# Side-chain replacements in an antibody against a DUF2007 protein

The target, a DUF2007 domain-containing protein from Novispirillum itersonii: MIEILRTNDVVLLSALEVELTVNHIDTVILDGCSSAAFGGIGMVARRLMVPADQEQEARRVYSDFMKVHG

The starting antibody Fv: VH: QVQLVQSGPEVKKPGASVKVSCKASGYTFTYDLISWVRQAPGQGLEWLGWILVSDGYTNYAQKFQGRVTMTTDTSTSTASMELRSLRSDDTAVYYCARRSLRRPKDEPPKPGFALDPWGQGTLVTVSS VL: DIQMTQSPVSLSASVGDRVTITCRASQSILKNLNWYQQKPGRAPKLLIYYASNLQTGGPSRFSGRGSETEFSLTISSLQPEDFATYYCQQTLEYPFTFGQGTKLEIK

Modelled complex:
Amino acid sequence: MIEILRTNDVVLLSALEVELTVNHIDTVILDGCSSAAFGGIGMVARRLMVPADQEQEARRVYSDFMKVHG
Amino acid sequence: QVQLVQSGPEVKKPGASVKVSCKASGYTFTYDLISWVRQAPGQGLEWLGWILVSDGYTNYAQKFQGRVTMTTDTSTSTASMELRSLRSDDTAVYYCARRSLRRPKDEPPKPGFALDPWGQGTLVTVSS
Amino acid sequence: DIQMTQSPVSLSASVGDRVTITCRASQSILKNLNWYQQKPGRAPKLLIYYASNLQTGGPSRFSGRGSETEFSLTISSLQPEDFATYYCQQTLEYPFTFGQGTKLEIK
């Protein structure tokens, strides 16, 4: 899994997740405290992750998405 | 066809631990996000957390942080949930449920974290 | 945590009736809402994902609507097999909370 976006903006994160999904890119969203092994800290951003073999297309979709929404 | 088959019912005393297993079949297990959800008798559904099989990442509901451990074994296509320091209010049916990470391209895209299918449930009873 | 409140808690209706169940979120969840049907003694089953999309193989009499904080599940013509408890679930933020359920009984 490769991180595409790390943010506390849940609206942006949800919108990007939908955009990636409709482009047939598989996604998962991790809470910044998703691994207790790292001790979890408040103010931790959420991470949108994709499989490594979809990274190139995912970053292309992300770039186009940010031109409209960013 | 995708199926999740869970381990049998458990009876435990307060303070003990329980481990519920969930065996996947009919697909490639390594591309799953497995959630655990419980339901106390006569009550609603409560999300405990999930594990990403490919990388072992977990997200636990804060209520269960420190008491729950979720693991996977890809060689047996099995997800497991261990709940420690059991109390009587942990008596519930425990479900595993799948969100496929890798969906076939001939299926409609499904945004979000909808869970399908679910295992049949495992009753865990905690009593003196 | 985002609190999900369903209404009504229970209801009785006749075969052929149009039934609507509502679900309210304590803050905006956009369209990140799923509906599940649970029959007695069985695991929940996905009906509606992302507020309004019927799960593959689901009966066309079920439909979902809504966004932000207000959502509904409608059964256009109630059938005997629709006896169940229905749950909404938000998936915008962890923990992924469920509504308390709506028990649908047939008169």

The site spans a target helix carrying Val10, Val11, Ser14, Glu17, Val18 and Thr21, and a hydrophobic strand of Val28, Ile29 and Leu30. Nearby loops contribute Met1, Asp26, Ser34 and Asp53.

Antibody residues carry H: for the heavy chain or L: for the light chain, and target residues have no prefix. Numbering is sequential along each chain. Structures and binding effects here are all predicted by a model, and none is an experimental result.

## H:L52R

Q: What happens when H:L52R puts arginine in place of a CDR-H2 leucine?

A: Predicted binding is much weaker, and the starting sequence remains the working design. H:Leu52 rests against the target's Met1, a good match of nonpolar side chains. Arginine is longer and charged, which probably suits that spot poorly. The variant cannot be placed reliably on the target, so its own contacts are unknown.

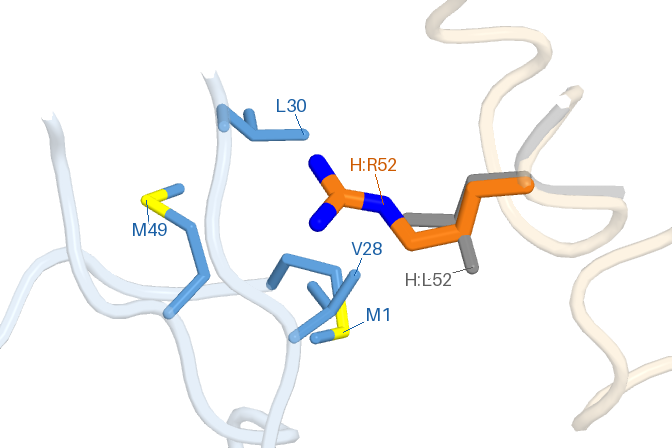
H:L52R is overlaid on the earlier pose, with the old side chain in gray, the new one in orange, and target Met1, Val28, Leu30 and Met49 in blue. These views use one predicted model apiece and draw its polar contacts as dashes; the text follows the consensus of the predictions, so the two can differ.

## H:P109N and L:L92V

Q: How does the design fare with H:P109N in CDR-H3 and L:L92V in CDR-L3?

A: The pair brings a large predicted loss and is dropped. H:Pro109 lies against Thr21, Val22 and His24 at the end of the target helix, while L:Leu92 only grazes Val10 and Ser14. Asparagine gives up proline's rigid, nonpolar ring, and valine has less reach than leucine. Either could matter, and the variant yields no trustworthy pose to inspect.

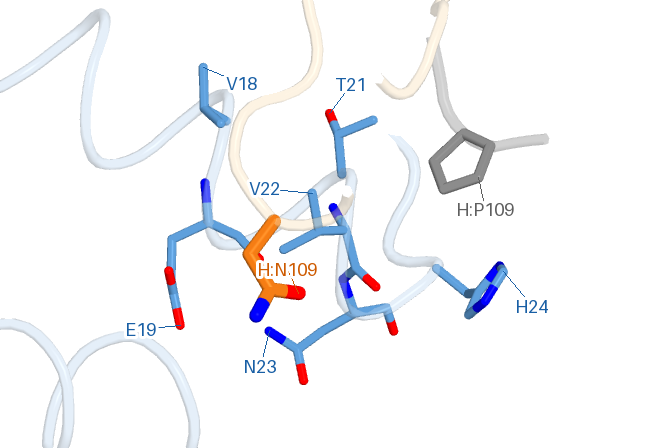
H:P109N is superimposed on the earlier pose beside target Thr21, Val22 and His24.

## H:R99K

Q: What does H:R99K, an exchange of positive side chains in CDR-H3, do?

A: Predicted binding is about the same, and arginine stays. H:Arg99 forms a salt bridge with Glu17 and a hydrogen bond to the Thr27 backbone. Lysine makes no lasting target contact, and H:Leu101 also loses its packing against Met1. The contacts do not explain the even result, though it suggests that this salt bridge is dispensable.

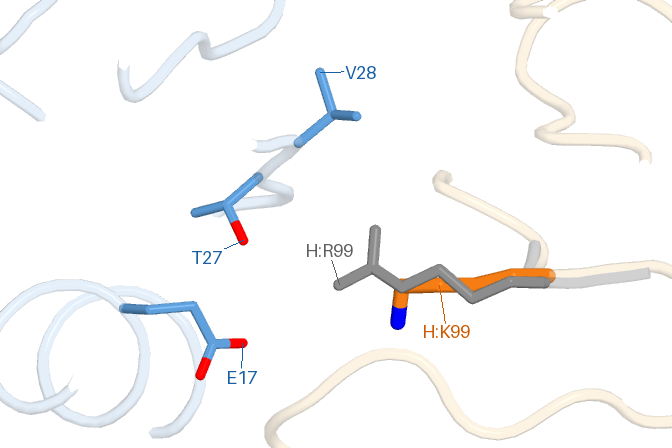
H:R99K is shown with target Glu17, Thr27 and Val28.

## H:G112E and L:Y94I

Q: What follows from combining H:G112E in CDR-H3 with L:Y94I in CDR-L3?

A: The combination is computed to be strongly unfavorable and is not kept. In the working design, the H:Gly112 backbone hydrogen-bonds to Glu17, and L:Tyr94 bonds to the Ile29 backbone while leaning on Asp31. The variant's placement is uncertain. A new glutamate could repel Glu17, and isoleucine lacks tyrosine's ring and hydroxyl, but the two effects cannot be separated.

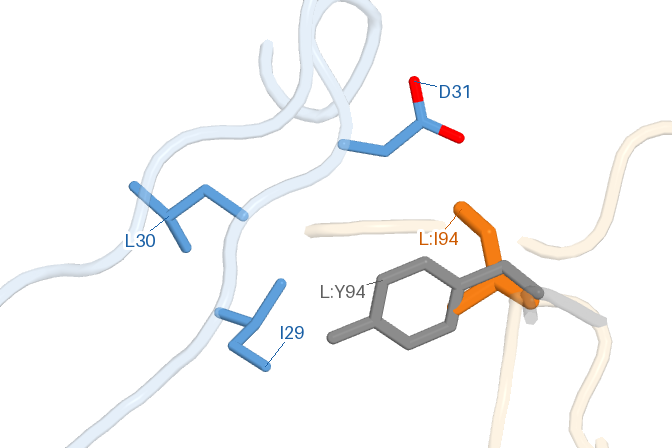
L:Y94I is laid onto the earlier pose near target Ile29, Leu30 and Asp31.

## H:N59R and H:P109S

Q: How do H:N59R in CDR-H2 and H:P109S in CDR-H3 affect the design?

A: Together they are expected to hurt, so the working design stands. H:Asn59 touches and hydrogen-bonds to Ser34, a short polar pairing that a long arginine may not reproduce. Serine removes the proline ring that covers Thr21, Val22 and His24. With no dependable pose for the variant, either explanation remains possible.

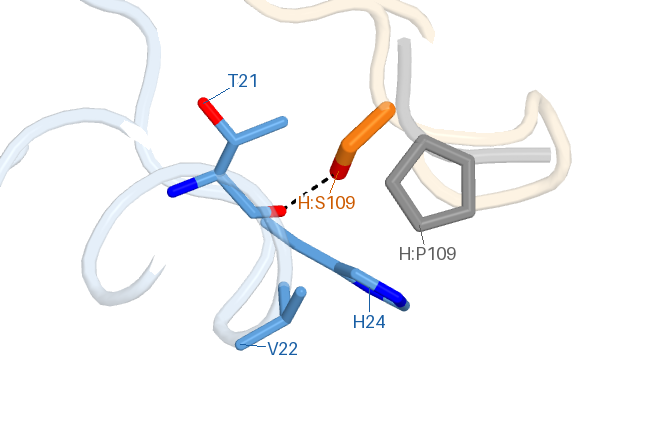
H:P109S appears beside target Thr21, Val22 and His24.

## H:L33V

Q: What is the effect of shortening a CDR-H1 side chain with H:L33V?

A: It gives a predicted gain, and the variant becomes the working design. H:Leu33 packs against Val28, whereas valine only brushes it. Meanwhile, H:Leu101 leaves Met1 and gains contact with Val28. The smaller residue may let CDR-H3 settle against the hydrophobic strand, which would make the benefit indirect.

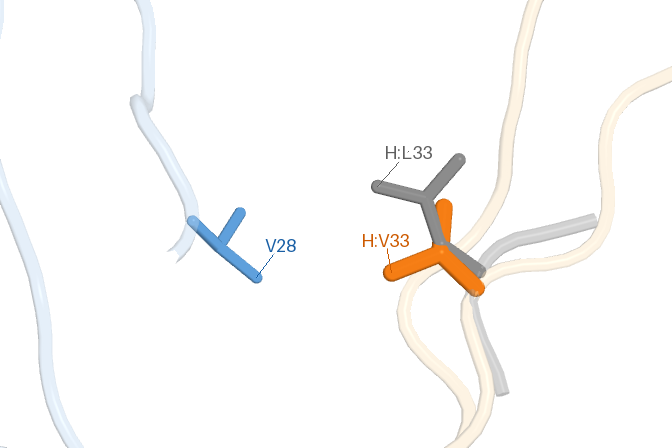
H:L33V is shown next to target Val28.

## L:Y50G

Q: How does the design respond to L:Y50G in CDR-L2?

A: Predicted binding is far weaker, and tyrosine is retained. L:Tyr50 lies against Val18 on the target helix. Glycine has no side chain to cover that nonpolar surface and may also loosen the loop. Both are inferences, since no reliable bound arrangement emerges for the variant.

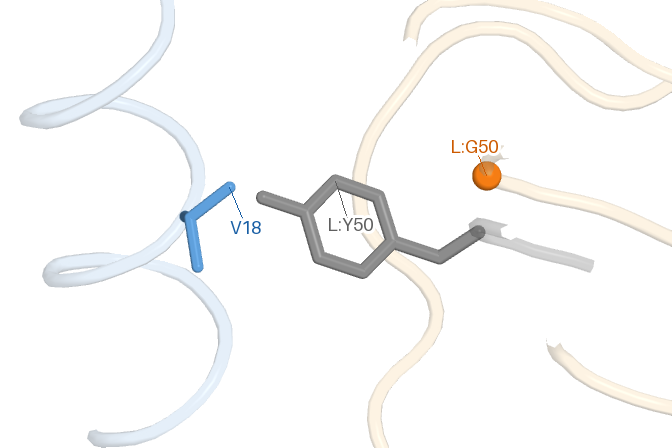
L:Y50G is shown with target Val18.

## H:R102N

Q: What comes of H:R102N, which places a neutral amide in CDR-H3?

A: The result is a large predicted loss, and the replacement is discarded. H:Arg102 forms salt bridges with Asp26 and Asp53 and rests on Pro51. Asparagine has neither the charge nor the length to do the same. The variant's pose is unresolved, but this acidic patch appears to favor a long, positive partner.

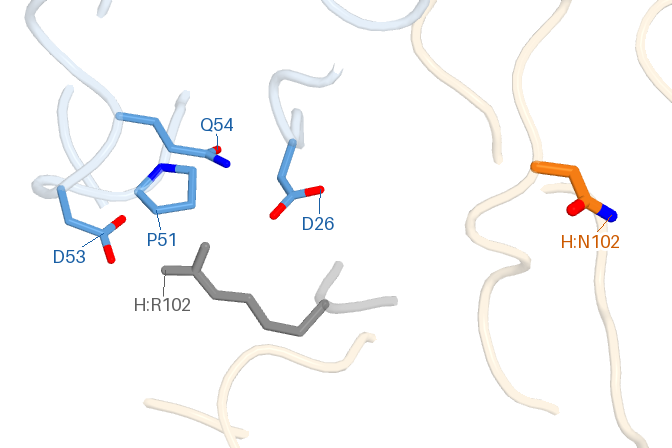
H:R102N is overlaid on the earlier pose among target Asp26, Pro51, Asp53 and Gln54.

## H:Y31F and H:G112N

Q: What happens with H:Y31F in CDR-H1 alongside H:G112N in CDR-H3?

A: This pair is expected to hurt considerably and is set aside. H:Tyr31 has only a glancing contact with Pro51, while H:Gly112 brings its backbone close enough to bond with Glu17. The variant has no well-defined position on the target. Both variants that replace this glycine fare badly, suggesting little room for a side chain, although each carries another replacement.

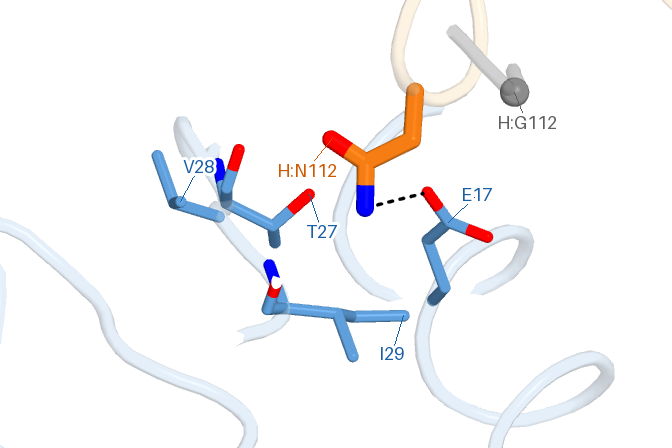
H:G112N appears with target Glu17, Thr27, Val28 and Ile29.

## H:F113H and L:L92I

Q: How does the design fare with H:F113H in CDR-H3 and L:L92I in CDR-L3?

A: Predicted binding is stronger, and both join H:L33V in the working design. H:Phe113, which lay against Val28 and Ile29 at the start, has no consistent target contact by this stage. Histidine packs against Glu17 and hydrogen-bonds to it, as its polar ring allows. L:Ile92 sits against Val10, which leucine only skimmed.

The neighbors adjust too. H:Arg99 and H:Gly112 release Glu17, and H:Leu101 leaves Val28. H:Arg99 gains a hydrogen bond to Thr27, and the H:Arg102 backbone gains one to Asp26. The benefit could come from the new polar network, the closer packing or both.

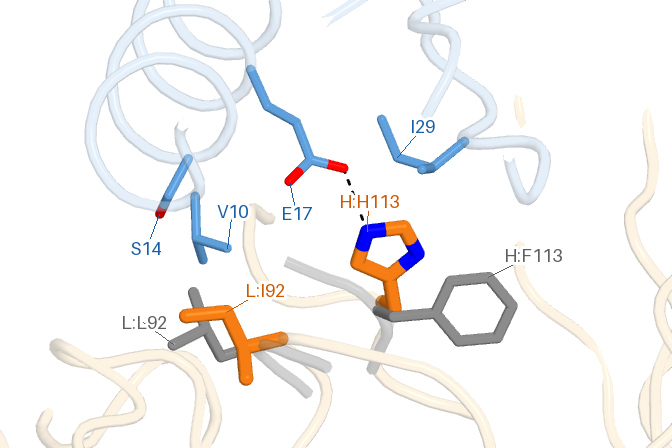
L:L92I and H:F113H are shown with target Val10, Ser14, Glu17 and Ile29.

## H:D55E and L:E93I

Q: What do H:D55E in CDR-H2 and L:E93I in CDR-L3 do together?

A: They are computed to be favorable, and both are carried forward. H:Glu55 keeps aspartate's contacts, touching Met1 and bonding to its backbone. At L:93, a salt bridge with Arg46 gives way to isoleucine packing against Val10. Covering that nonpolar residue may be worth more than the ion pair, or the longer acid may reach Met1 more comfortably. Neither replacement is tested alone.

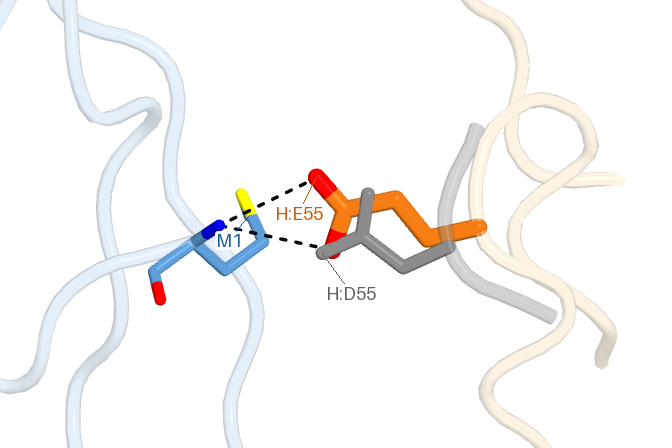
H:D55E is shown beside target Met1.

## H:W50F

Q: What follows when H:W50F exchanges one aromatic residue for another in CDR-H2?

A: There is a predicted loss, so tryptophan stays. Its broad ring system covers Val28 and Leu30, whereas phenylalanine hardly reaches Val28, Ile29 and Leu30. H:Tyr57 also loses contact with Met1. Ring size seems to matter on this hydrophobic strand.

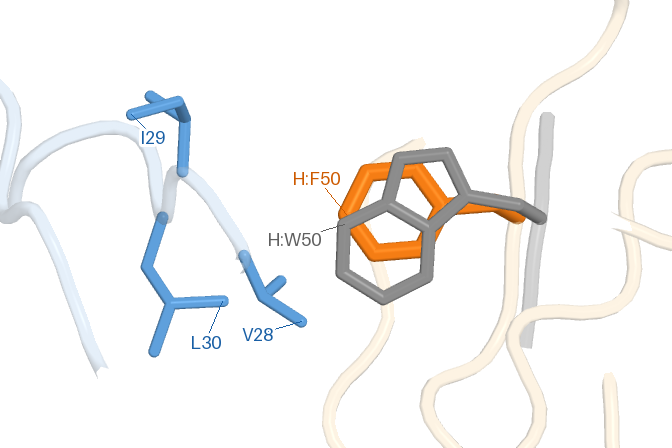
H:W50F appears with target Val28, Ile29 and Leu30.

## H:H113Y and L:L30G

Q: How do H:H113Y in CDR-H3 and L:L30G in CDR-L1 change the design?

A: Predicted binding is much weaker, and neither is kept. Tyrosine bonds to the Ile29 backbone instead of Glu17. H:Arg99 and H:Gly112 return to Glu17, and H:Arg102 loses its backbone bond to Asp26. In the light chain, glycine removes the packing of L:Leu30 against Val11. Both replacements give up contacts with the helix, so both may contribute.

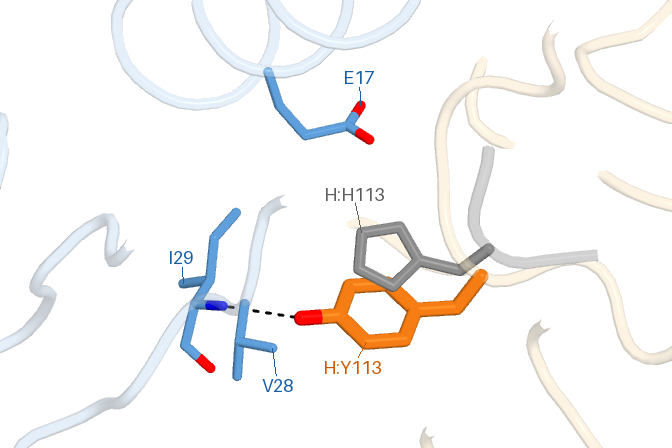
H:H113Y is shown near target Glu17, Val28 and Ile29.

## L:N32V

Q: What is the effect of L:N32V in CDR-L1?

A: It is expected to hurt, and asparagine remains. L:Asn32 hydrogen-bonds to Ser14, but valine's side chain cannot and makes only marginal contact. H:His113 also loses its hold on Glu17, which bonds to the H:Gly112 backbone instead, and L:Tyr94 stops packing against Ile29. The bond to Ser14 may help align the neighboring loops.

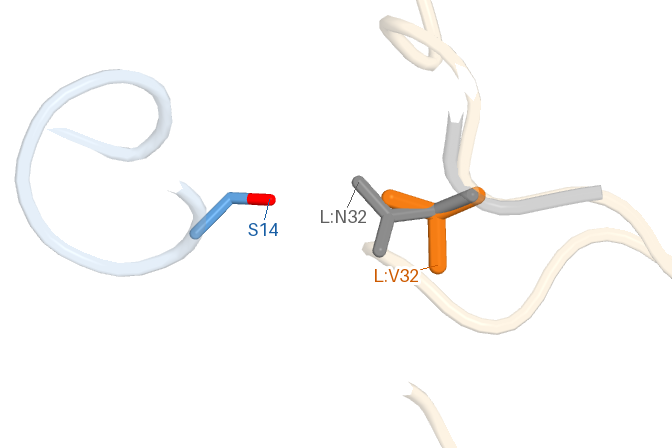
L:N32V appears next to target Ser14.

## H:A114P and L:I93Q

Q: What comes of pairing H:A114P in CDR-H3 with L:I93Q in CDR-L3?

A: Predicted binding is essentially unchanged, and the working design is left as it is. Neither alanine nor proline at H:114 engages the target consistently. L:Gln93 trades packing against Val10 for a hydrogen bond to Arg46. This position seems able to use either partner, though an offsetting effect of the proline cannot be excluded.

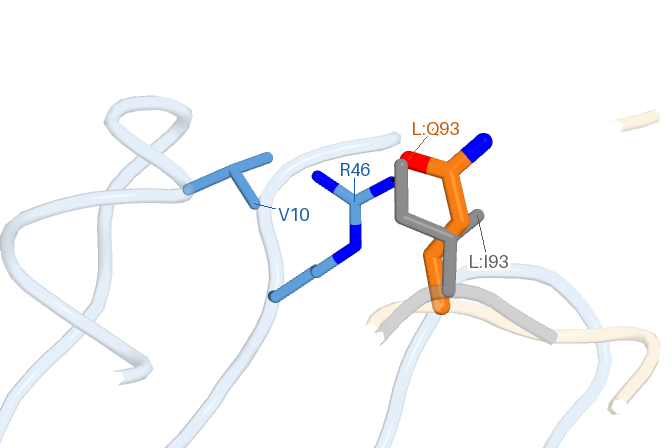
L:I93Q is shown with target Val10 and Arg46.

## H:P104K and H:H113F

Q: What happens when CDR-H3 takes both H:P104K and H:H113F?

A: The variant is computed to be strongly unfavorable and is not adopted. H:Pro104 only brushes His24, and lysine finds no stable partner. Phenylalanine at H:113 gives up histidine's contacts with Glu17. Also lost are the H:Arg102 backbone bond to Asp26 and the packing of H:Tyr57 against Met1 and L:Tyr94 against Ile29.

H:Arg99 regains its salt bridge with Glu17, H:Tyr31 meets Pro51 and H:Asn59 bonds to the Asp31 backbone, but these evidently do not compensate. The result fits a preference for histidine at H:113, although removing a proline could itself disturb the loop.

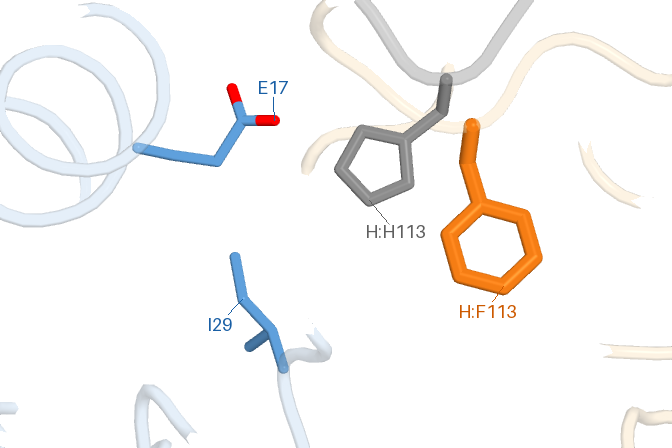
H:H113F appears beside target Glu17 and Ile29.

## The final design

The best design overall: VH: QVQLVQSGPEVKKPGASVKVSCKASGYTFTYDVISWVRQAPGQGLEWLGWILVSEGYTNYAQKFQGRVTMTTDTSTSTASMELRSLRSDDTAVYYCARRSLRRPKDEPPKPGHALDPWGQGTLVTVSS VL: DIQMTQSPVSLSASVGDRVTITCRASQSILKNLNWYQQKPGRAPKLLIYYASNLQTGGPSRFSGRGSETEFSLTISSLQPEDFATYYCQQTIIYPFTFGQGTKLEIK

It carries H:L33V, H:D55E, H:F113H, L:L92I and L:E93I. Its predicted binding is much stronger than that of the starting antibody, and its interface is modelled with confidence.

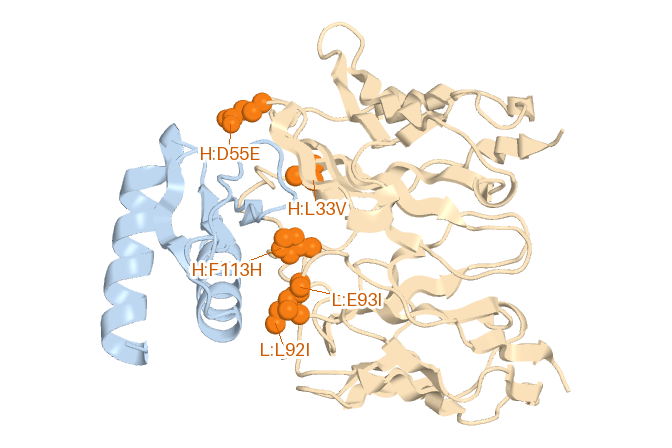
The whole final complex is shown with the target in pale blue, the antibody in pale orange and the side chains that differ from the start as orange spheres.

## What this target wants from a binder

Along the target strand, the predictions favor broad nonpolar cover. H:Trp50 serves Val28 and Leu30 better than a smaller ring, while nearby H:33 does better with valine than leucine. Hydrophobic H:Leu52 meets Met1 alongside H:Glu55 and H:Tyr57.

Along the helix, they favor an aromatic L:Tyr50 over Val18 and a hydrogen-bonding L:Asn32 at Ser14. Paired replacements give less direct support for histidine at H:113 facing Glu17, isoleucine at L:92 on Val10, leucine at L:30 on Val11 and proline at H:109 on Thr21 and Val22. L:93 appears to accept isoleucine or glutamine.

The acidic patch of Asp26 and Asp53 is predicted to need a long, positive side chain such as H:Arg102. The salt bridges to Glu17 and Arg46, by contrast, appear expendable.

The predictions argue against arginine at H:52, a short neutral residue at H:102, valine at L:32 and glycine in place of side chains that cover the helix. More tentatively, they favor keeping H:112 as glycine and preserving the hydrogen-bonding side chains of H:Asn59 and L:Tyr94.